# Interface mutations in a nanobody designed against Rhizobium RepC

Target sequence, from the Rhizobium replication initiation protein RepC: SLNAGDLGTACPDAMEFIGDVRSDRDLIMGVSRMRGAFGVSASGWEEATREIGALCASATLVYVVQMQTRPAPGSDPIKNAGGYFRAMVRLIKAGQVDLPREIFKMKTVHL

Starting nanobody (VHH) sequence: DVQLQASGGGSVQAGGSLRLSCVASQNLSDNTIMGWYRQVPGSQRERVALIWQGIVSYAGSVEGRFTISRDNAKNSIYLQMNNLKPEDSAVYYCRARNRGDYWGQGTQVTVSS

Here is the predicted structure of the unmutated complex.
Amino acid sequence: SLNAGDLGTACPDAMEFIGDVRSDRDLIMGVSRMRGAFGVSASGWEEATREIGALCASATLVYVVQMQTRPAPGSDPIKNAGGYFRAMVRLIKAGQVDLPREIFKMKTVHL
Amino acid sequence: DVQLQASGGGSVQAGGSLRLSCVASQNLSDNTIMGWYRQVPGSQRERVALIWQGIVSYAGSVEGRFTISRDNAKNSIYLQMNNLKPEDSAVYYCRARNRGDYWGQGTQVTVSS
């Protein structure tokens, strides 16, 4: 299950860029507002929200931005957030990535 | 180990401007998140502005009035604060975050009515 609280713990850097998020609606609105700055086109965002839902798309972008800023130990920073985001959406839709599990792993990664 | 030195605070009347500076002791990668936070005694420290690879994010209460910028050649970030209000009075801290998490000592901003 995805929620703003788990994201705040797992992806603290990305969530600070989004701003104060007190609900799933705040998360969706904040991420939608910031998506362009992170390299995600309007059409890419529309497709993602259609394919996996607005909440999951928002959580995916937050995860990608967090990995771009402070990746897990042993991982390289993501260079192309927009491309990585689109790839993640495809993998999530295909059932090849379990986003809640990836977010859970990130909750224990911080120094 | 990175050390951050914040400066530029002071006293100003409402409607005035100040420019804060924060200098890092060493070069920081473009992947470093830098920013300004502020704290009023008895309250928790709050985000004012962040910058990362040219991407900026502001607290709603300062958007349109404050501008964060970064000069990599000088290992510095700045906060231009315009149209200051008494509620902007606080100690302002700069922060750099990458694999480490570094805070400056703070600089006092006091805005009188």
């Amino acid at each position: 299950s995805l929620n703003a609280g788990d994201l705040g713990t797992a992806c603290p850097d990305a969530m600070e860029f989004i701003g104060d998020v007190r609900s799933d609606r705040d998360l969706i609105m904040g991420v939608s507002r910031m998506r362009g700055a992170f390299g995600v086109s309007a059409s890419g965002w529309e497709e993602a929200t259609r394919e996996i839902g607005a909440l999951c798309a928002s959580a995916t972008l937050v995860y990608v931005v967090q990995m771009q800023t402070r990746p897990a130990p042993g991982s390289d920073p993501i260079k192309n957030a927009g491309g990585y985001f689109r790839a993640m959406v495809r993998l999530i839709k295909a059932g090849q990535v379990d986003l809640p599990r990836e977010i859970f792993k990130m909750k224990t990664v911080h120094l | 180990d990175v050390q951050l030195q914040a400066s530029g605070g002071g006293s100003v009347q409402a409607g005035g401007s100040l420019r804060l500076s924060c200098v890092a002791s060493q070069n920081l990668s473009d992947n470093t998140i830098m920013g300004w936070y502020r704290q009023v005694p008895g309250s928790q420290r709050e985000r004012v502005a962040l910058i990362w690879q040219g991407i900026v994010s502001y607290a709603g209460s300062v958007e349109g009035r404050f501008t964060i910028s970064r000069d990599n050649a000088k290992n510095s970030i700045y906060l231009q604060m315009n149209n200051l209000k008494p509620e902007d009075s606080a100690v302002y801290y700069c922060r750099a975050r990458n694999r480490g998490d570094y805070w400056g000592q703070g600089t006092q901003v006091t805005v009188s009515s």

The site combined acidic D13 and E16 with hydrophobic F17, A37 and F38, all on target helices, and extended to target Q68, T69 and the loop residue R70. The nanobody's CDR2 (L50, W52, I55, S57) covered the hydrophobic patch, and its CDR1 (N31, I33) reached target T69. Its CDR3 arginines, R95 and R97, formed salt bridges to the acids, while framework Y37 and R47 hydrogen-bonded to target E16.

All structures were computed, and changes in binding reflect a model's assessment of each interface, not measurements. Numbering is sequential along each chain and follows no antibody scheme.

## 1. I33F/S57Q

The I33F/S57Q candidate was a poorer predicted binder than the starting design. In CDR1, the bulkier F33 kept target D13 and F17 but exchanged contact with T69 for E16. In CDR2, Q57 lost serine's hydrogen bond to the target F17 backbone. Either change could have been responsible.

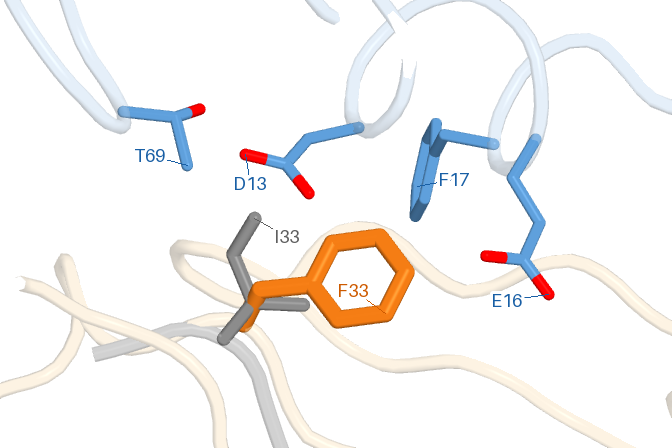
I33F is shown with target D13, E16, F17 and T69, with the old side chain gray, the new one orange and target residues blue. Here and below, any dashes link polar atoms that lie close in one sampled model; only those that persist from model to model count as bonds in the text.

## 2. W52L/S57R

W52L/S57R underperformed in silico. Leucine retained target F17 and F38 but did not reach Q68 and T69, which the broad tryptophan ring had covered. Binder R57 added a hydrogen bond to the target I18 backbone, while two backbone bonds disappeared elsewhere.

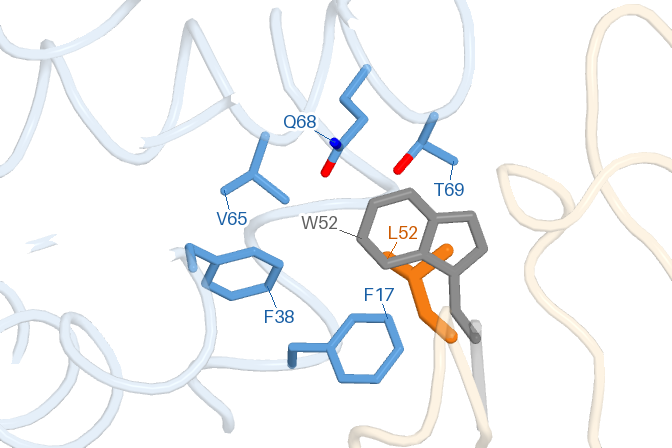
W52L is shown with target F17, F38, V65, Q68 and T69.

## 3. N31G

N31G was expected to reduce affinity. The CDR1 asparagine had hydrogen-bonded to the backbone of target Q68 and T69, whereas glycine only grazed T69. The amide probably helped secure this edge of the interface.

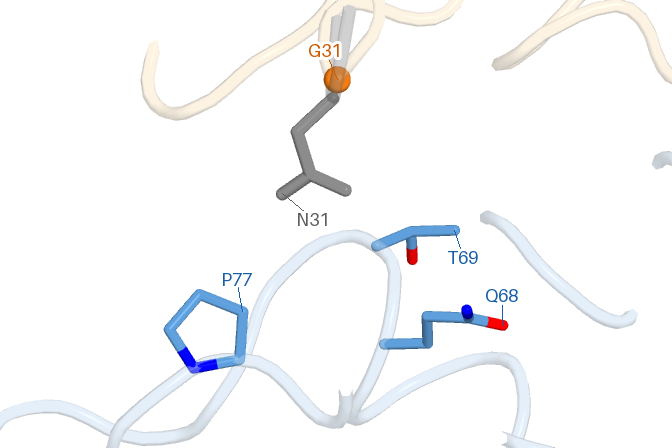
N31G is shown with target Q68, T69 and P77.

## 4. G100V

The predicted effect of G100V was positive, and this candidate became the running best. Neither residue at this CDR3 position touched the target consistently, so the contacts did not explain the gain.

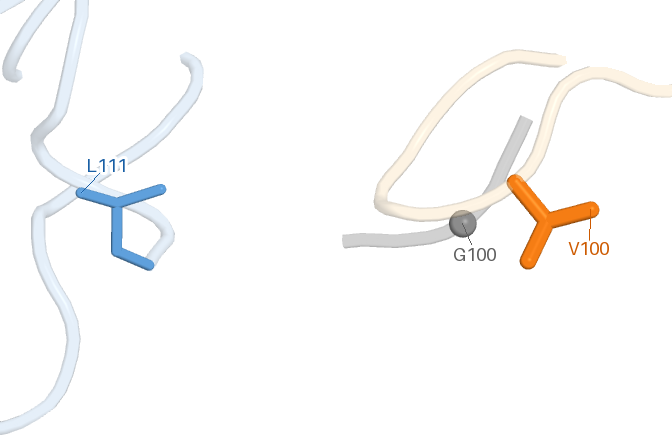
G100V is shown with target L111.

## 5. I33K/R97Y

I33K/R97Y was less likely to bind, by the model, than the running best. Binder K33 gained a hydrogen bond to the target T69 backbone. Y97, however, replaced salt bridges to target D13 and E16 with a hydrogen bond to E16. Lost charge pairing or the placement of lysine against target F17 may have contributed.

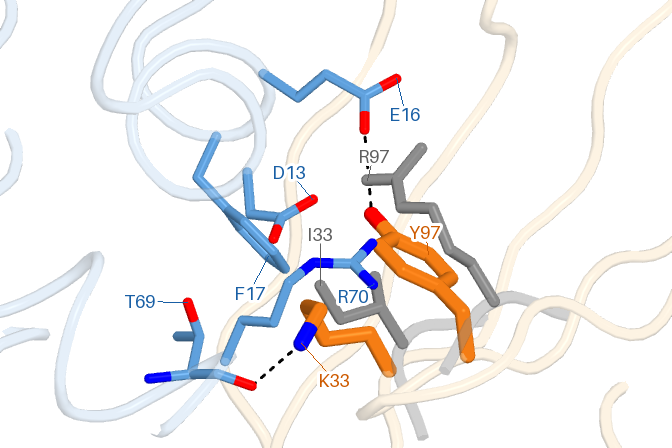
I33K/R97Y is shown with target D13, E16, F17, T69 and R70.

## 6. I55Q

I55Q gave a poorer predicted binder. Isoleucine had rested against target A37 and F38, whereas glutamine lay against F17 and A37. Binder N31 and R47 also lost hydrogen bonds to the target backbone. A polar amide probably suited this hydrophobic surface less well than an aliphatic chain.

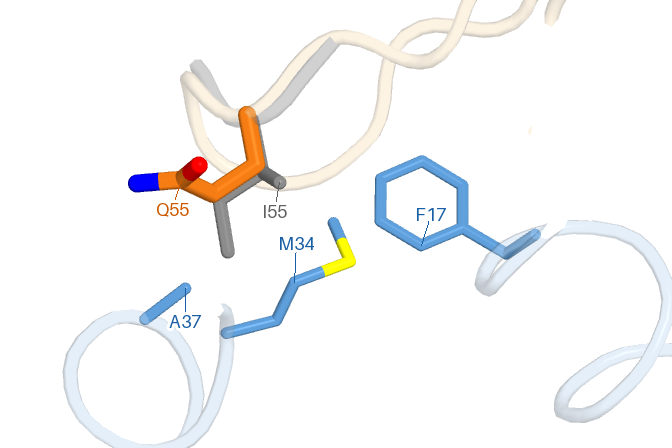
I55Q is shown with target F17, M34 and A37, with the old binder laid onto the new pose.

## 7. N31W/L50A/N98T

N31W/L50A/N98T underperformed by a wide margin in silico. The model could not place it reliably, leaving its contacts unknown. The mutations removed an amide that bonded to target T69, shortened a leucine lying against target E16 and F17, and altered a CDR3 residue that only brushed target R70. Their effects could not be separated.

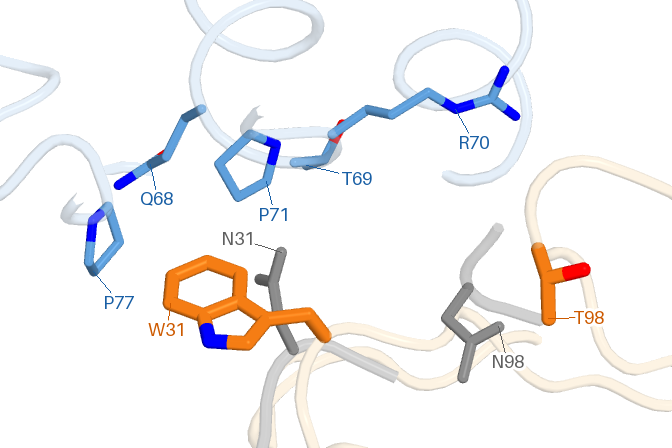
N31W and N98T are shown with target Q68, T69, R70 and P71.

## 8. R95H

R95H was expected to reduce affinity sharply. The arginine's salt bridge to target E16 disappeared, and histidine made no lasting contact in its place. Being shorter and mostly uncharged at neutral pH, histidine was probably unable to pair with that carboxylate.

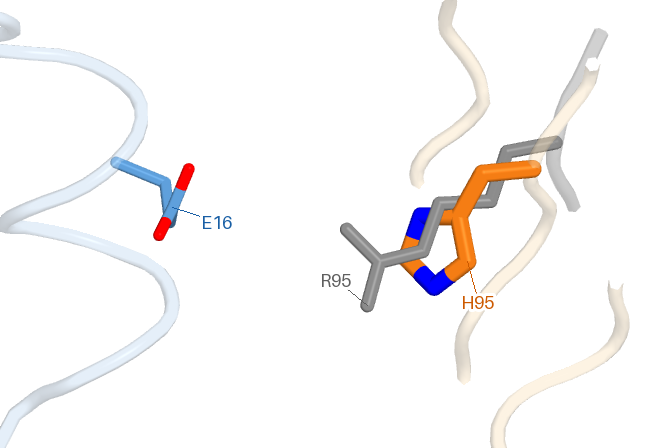
R95H is shown with target E16.

## 9. I33L/W52F/R95F

For I33L/W52F/R95F, the predicted effect was strongly negative, and no dependable binding arrangement emerged. F95 could not reproduce the salt bridge to target E16, while the other mutations reshaped side chains that had touched target F17 and T69. The R95H result suggested that losing the arginine might have sufficed.

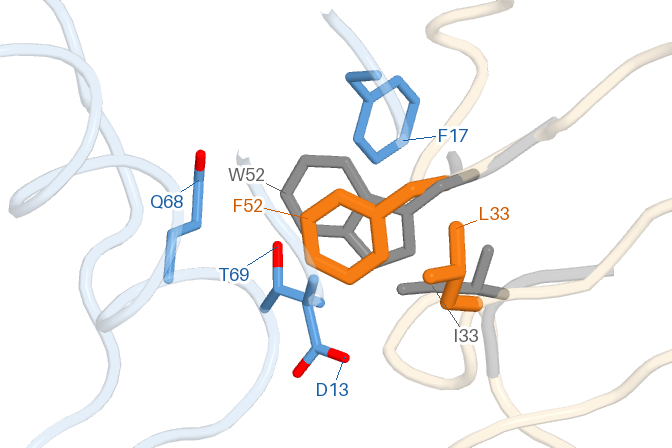
W52F and I33L are shown with target D13, F17, Q68 and T69.

## 10. N31D/W52D/I55L

By the model, N31D/W52D/I55L was far less likely to bind, and its position on the target was uncertain. It removed the aromatic ring covering target F17, Q68 and T69 and brought two carboxylates toward a partly acidic site. Those changes were chemically more drastic than the leucine substitution beside target A37, but none was tested separately here.

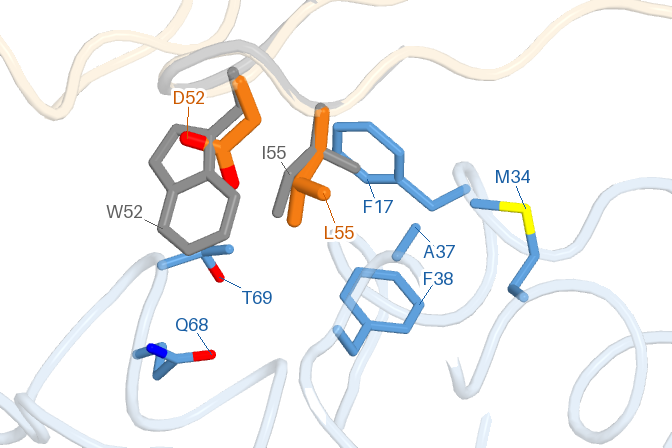
W52D and I55L are shown with target F17, M34, A37, F38, Q68 and T69, with the variant laid onto the earlier design's pose.

## 11. L50S

L50S had a negative predicted effect. Serine still touched target F17 and hydrogen-bonded to E16 instead of packing against it. Binder R47 traded its backbone bond with target E16 for a salt bridge, and binder Y37 lost its packing there. The new polar contacts apparently did not make up for leucine's nonpolar bulk.

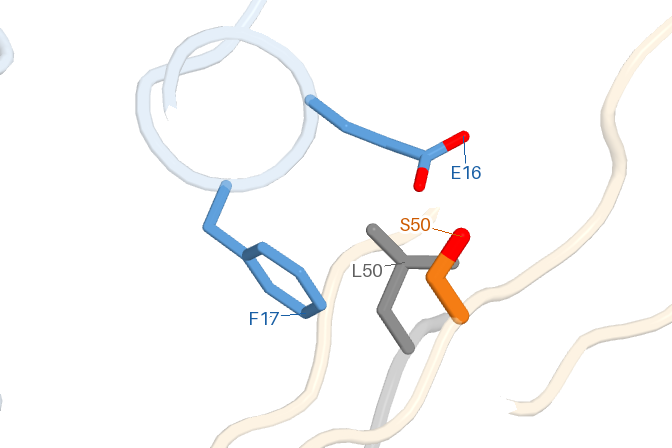
L50S is shown with target E16 and F17.

## 12. I33L/I55L

I33L/I55L outperformed the running best in silico, and both mutations were carried forward alongside G100V. Binder L33 kept only target D13, giving up F17 and T69. L55 left target F38 and lay against F17, M34 and A37, while binder W52 gained target A14, M34 and V65 and lost Q68. Moving the side-chain branch points may have seated CDR2 better on the hydrophobic patch, despite the loss of two hydrogen bonds to the target backbone.

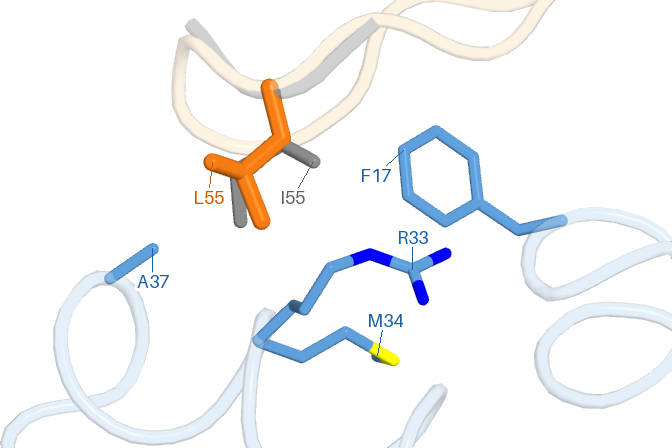
I55L is shown with target F17, R33, M34 and A37, with the old binder laid onto the new pose.

## 13. R95E/R97Y

R95E/R97Y was a poorer predicted binder than the new running best. These CDR3 positions lost their salt bridges to the target acids, and the nanobody shifted. E95 paired with target R70, and Y97 reached the target loop at R70, P71 and A72. Binder R47 took over pairing with target D13 and E16, but binder Y37 lost its hold on E16. The rearrangement seemed to compensate only in part.

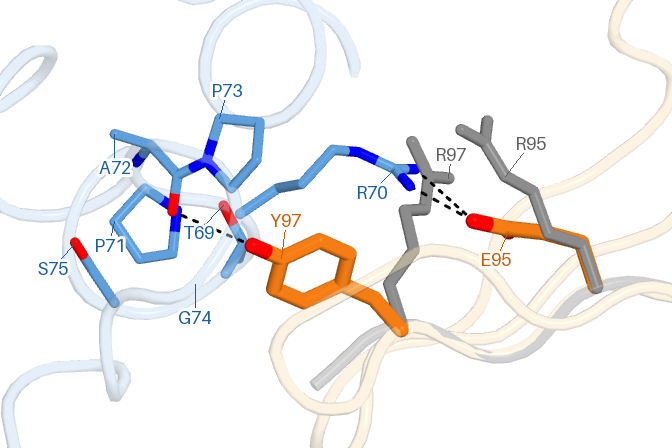
R95E/R97Y is shown with target T69 through S75, with the old binder laid onto the new pose.

## 14. L28I/R97A/V100G

L28I/R97A/V100G was expected to enhance affinity and became the running best, undoing G100V. Alanine gave up the R97 salt bridges but also removed a positive charge close to target R70. The backbones of binder A97 and R99 now hydrogen-bonded to target T69, and binder R95 paired with both target D13 and E16.

I28 in CDR1 made no consistent contact, and G100 only skimmed target R70. Reduced repulsion and a closer CDR3 fit were plausible causes, although no candidate isolated R97A.

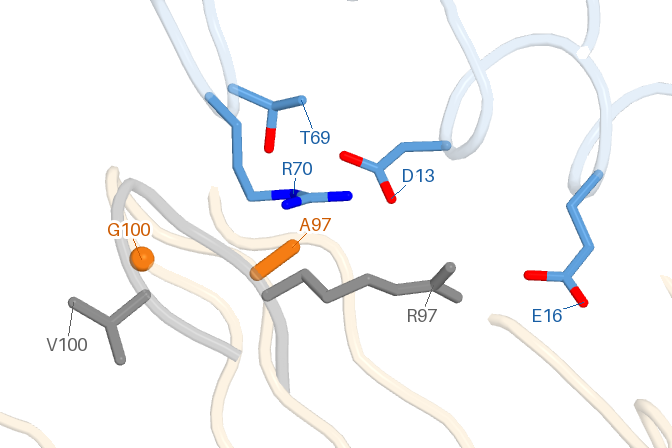
R97A and V100G are shown with target D13, E16, T69 and R70.

## 15. A97L/G100N

A97L/G100N produced a much poorer predicted binder. Leucine touched target D13 and T69 but lost alanine's backbone hydrogen bond to T69 and its contact with R70. Binder N100 made no stable contact, and binder D101 came away from target R70. Added bulk or the loss of glycine's flexibility may have disturbed CDR3.

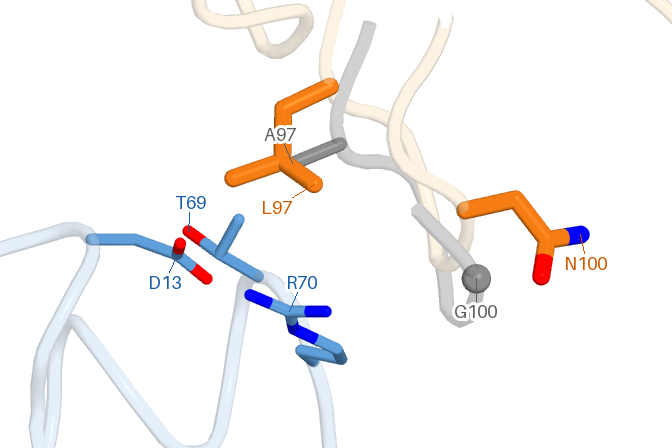
A97L/G100N is shown with target D13, T69 and R70.

## 16. W52L/S57F/N98Q

W52L/S57F/N98Q underperformed severely in silico, yielding no trustworthy complex. Binder W52 had spanned target A14, F17, F38, V65 and T69, and the binder's S57 had bonded to the target F17 backbone. Because binder N98 had scarcely met target T69, the two CDR2 mutations were the likelier causes.

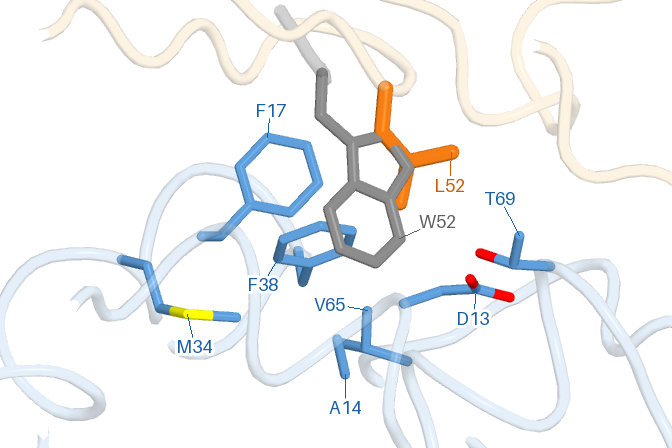
W52L is shown with target A14, F17, F38, V65 and T69.

## 17. L55I

L55I made binding far less likely, by the model. Leucine had contacted target F17, M34 and A37, and with isoleucine the nanobody could no longer be placed with confidence. Earlier designs had accommodated I55, so the remodelled interface appeared to have become dependent on leucine's shape, which branches farther from the backbone.

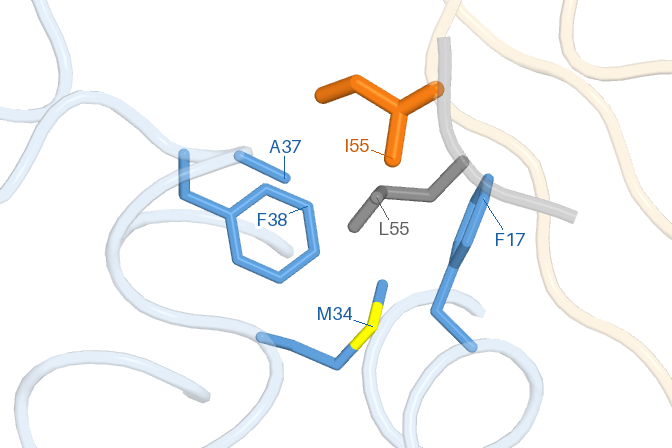
L55I is shown with target F17, M34, A37 and F38.

## 18. R95T

R95T had a large negative predicted effect and left the binding geometry unresolved. With binder R97 gone, R95 had supplied the only salt bridges to target D13 and E16. A short, neutral threonine could not replace them, and that loss probably outweighed any relief from repulsion by target R70.

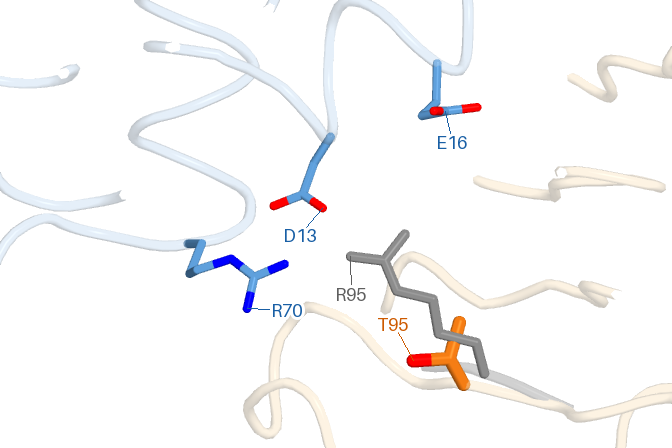
R95T is shown with target D13, E16 and R70.

## Overall design and target preferences

Candidate 14 was the best overall and a far better predicted binder than the starting nanobody, from which it differed by L28I/I33L/I55L/R97A.

Final sequence: DVQLQASGGGSVQAGGSLRLSCVASQNISDNTLMGWYRQVPGSQRERVALIWQGLVSYAGSVEGRFTISRDNAKNSIYLQMNNLKPEDSAVYYCRAANRGDYWGQGTQVTVSS

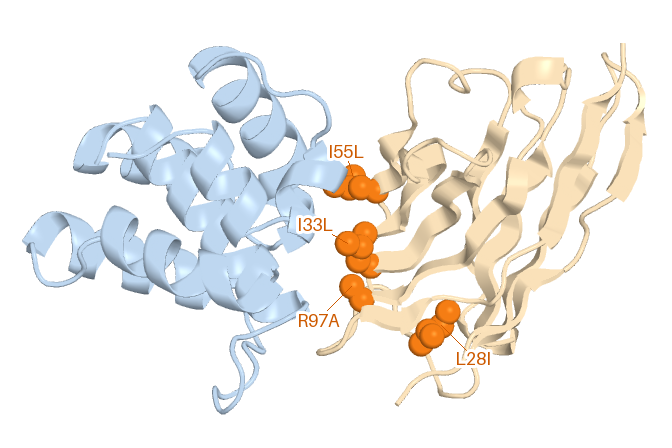
The whole final complex is shown with the target pale blue, the binder pale orange and side chains that differ from the start as orange spheres.

The predictions favored close hydrophobic packing around target F17. On the binder, this meant a broad aromatic W52, leucines at 50 and 55, and a small S57 bonded to the target backbone. For target D13 and E16, they favored a long, positive side chain at binder position 95, with framework Y37 and R47 also hydrogen-bonding to E16. Near target T69 and R70, they favored a CDR3 with small A97 and G100 and backbone hydrogen bonds to T69. That preference, like those for binder L33, W52 and S57, rested on combined mutations, and valine at 100 had helped in an earlier background.

The predictions argued against replacing binder R95, shrinking W52, putting polar residues at 50 or 55, removing the N31 side chain, or enlarging 97 and 100 together. In the final interface, even exchanging binder L55 for its isomer was strongly disfavored.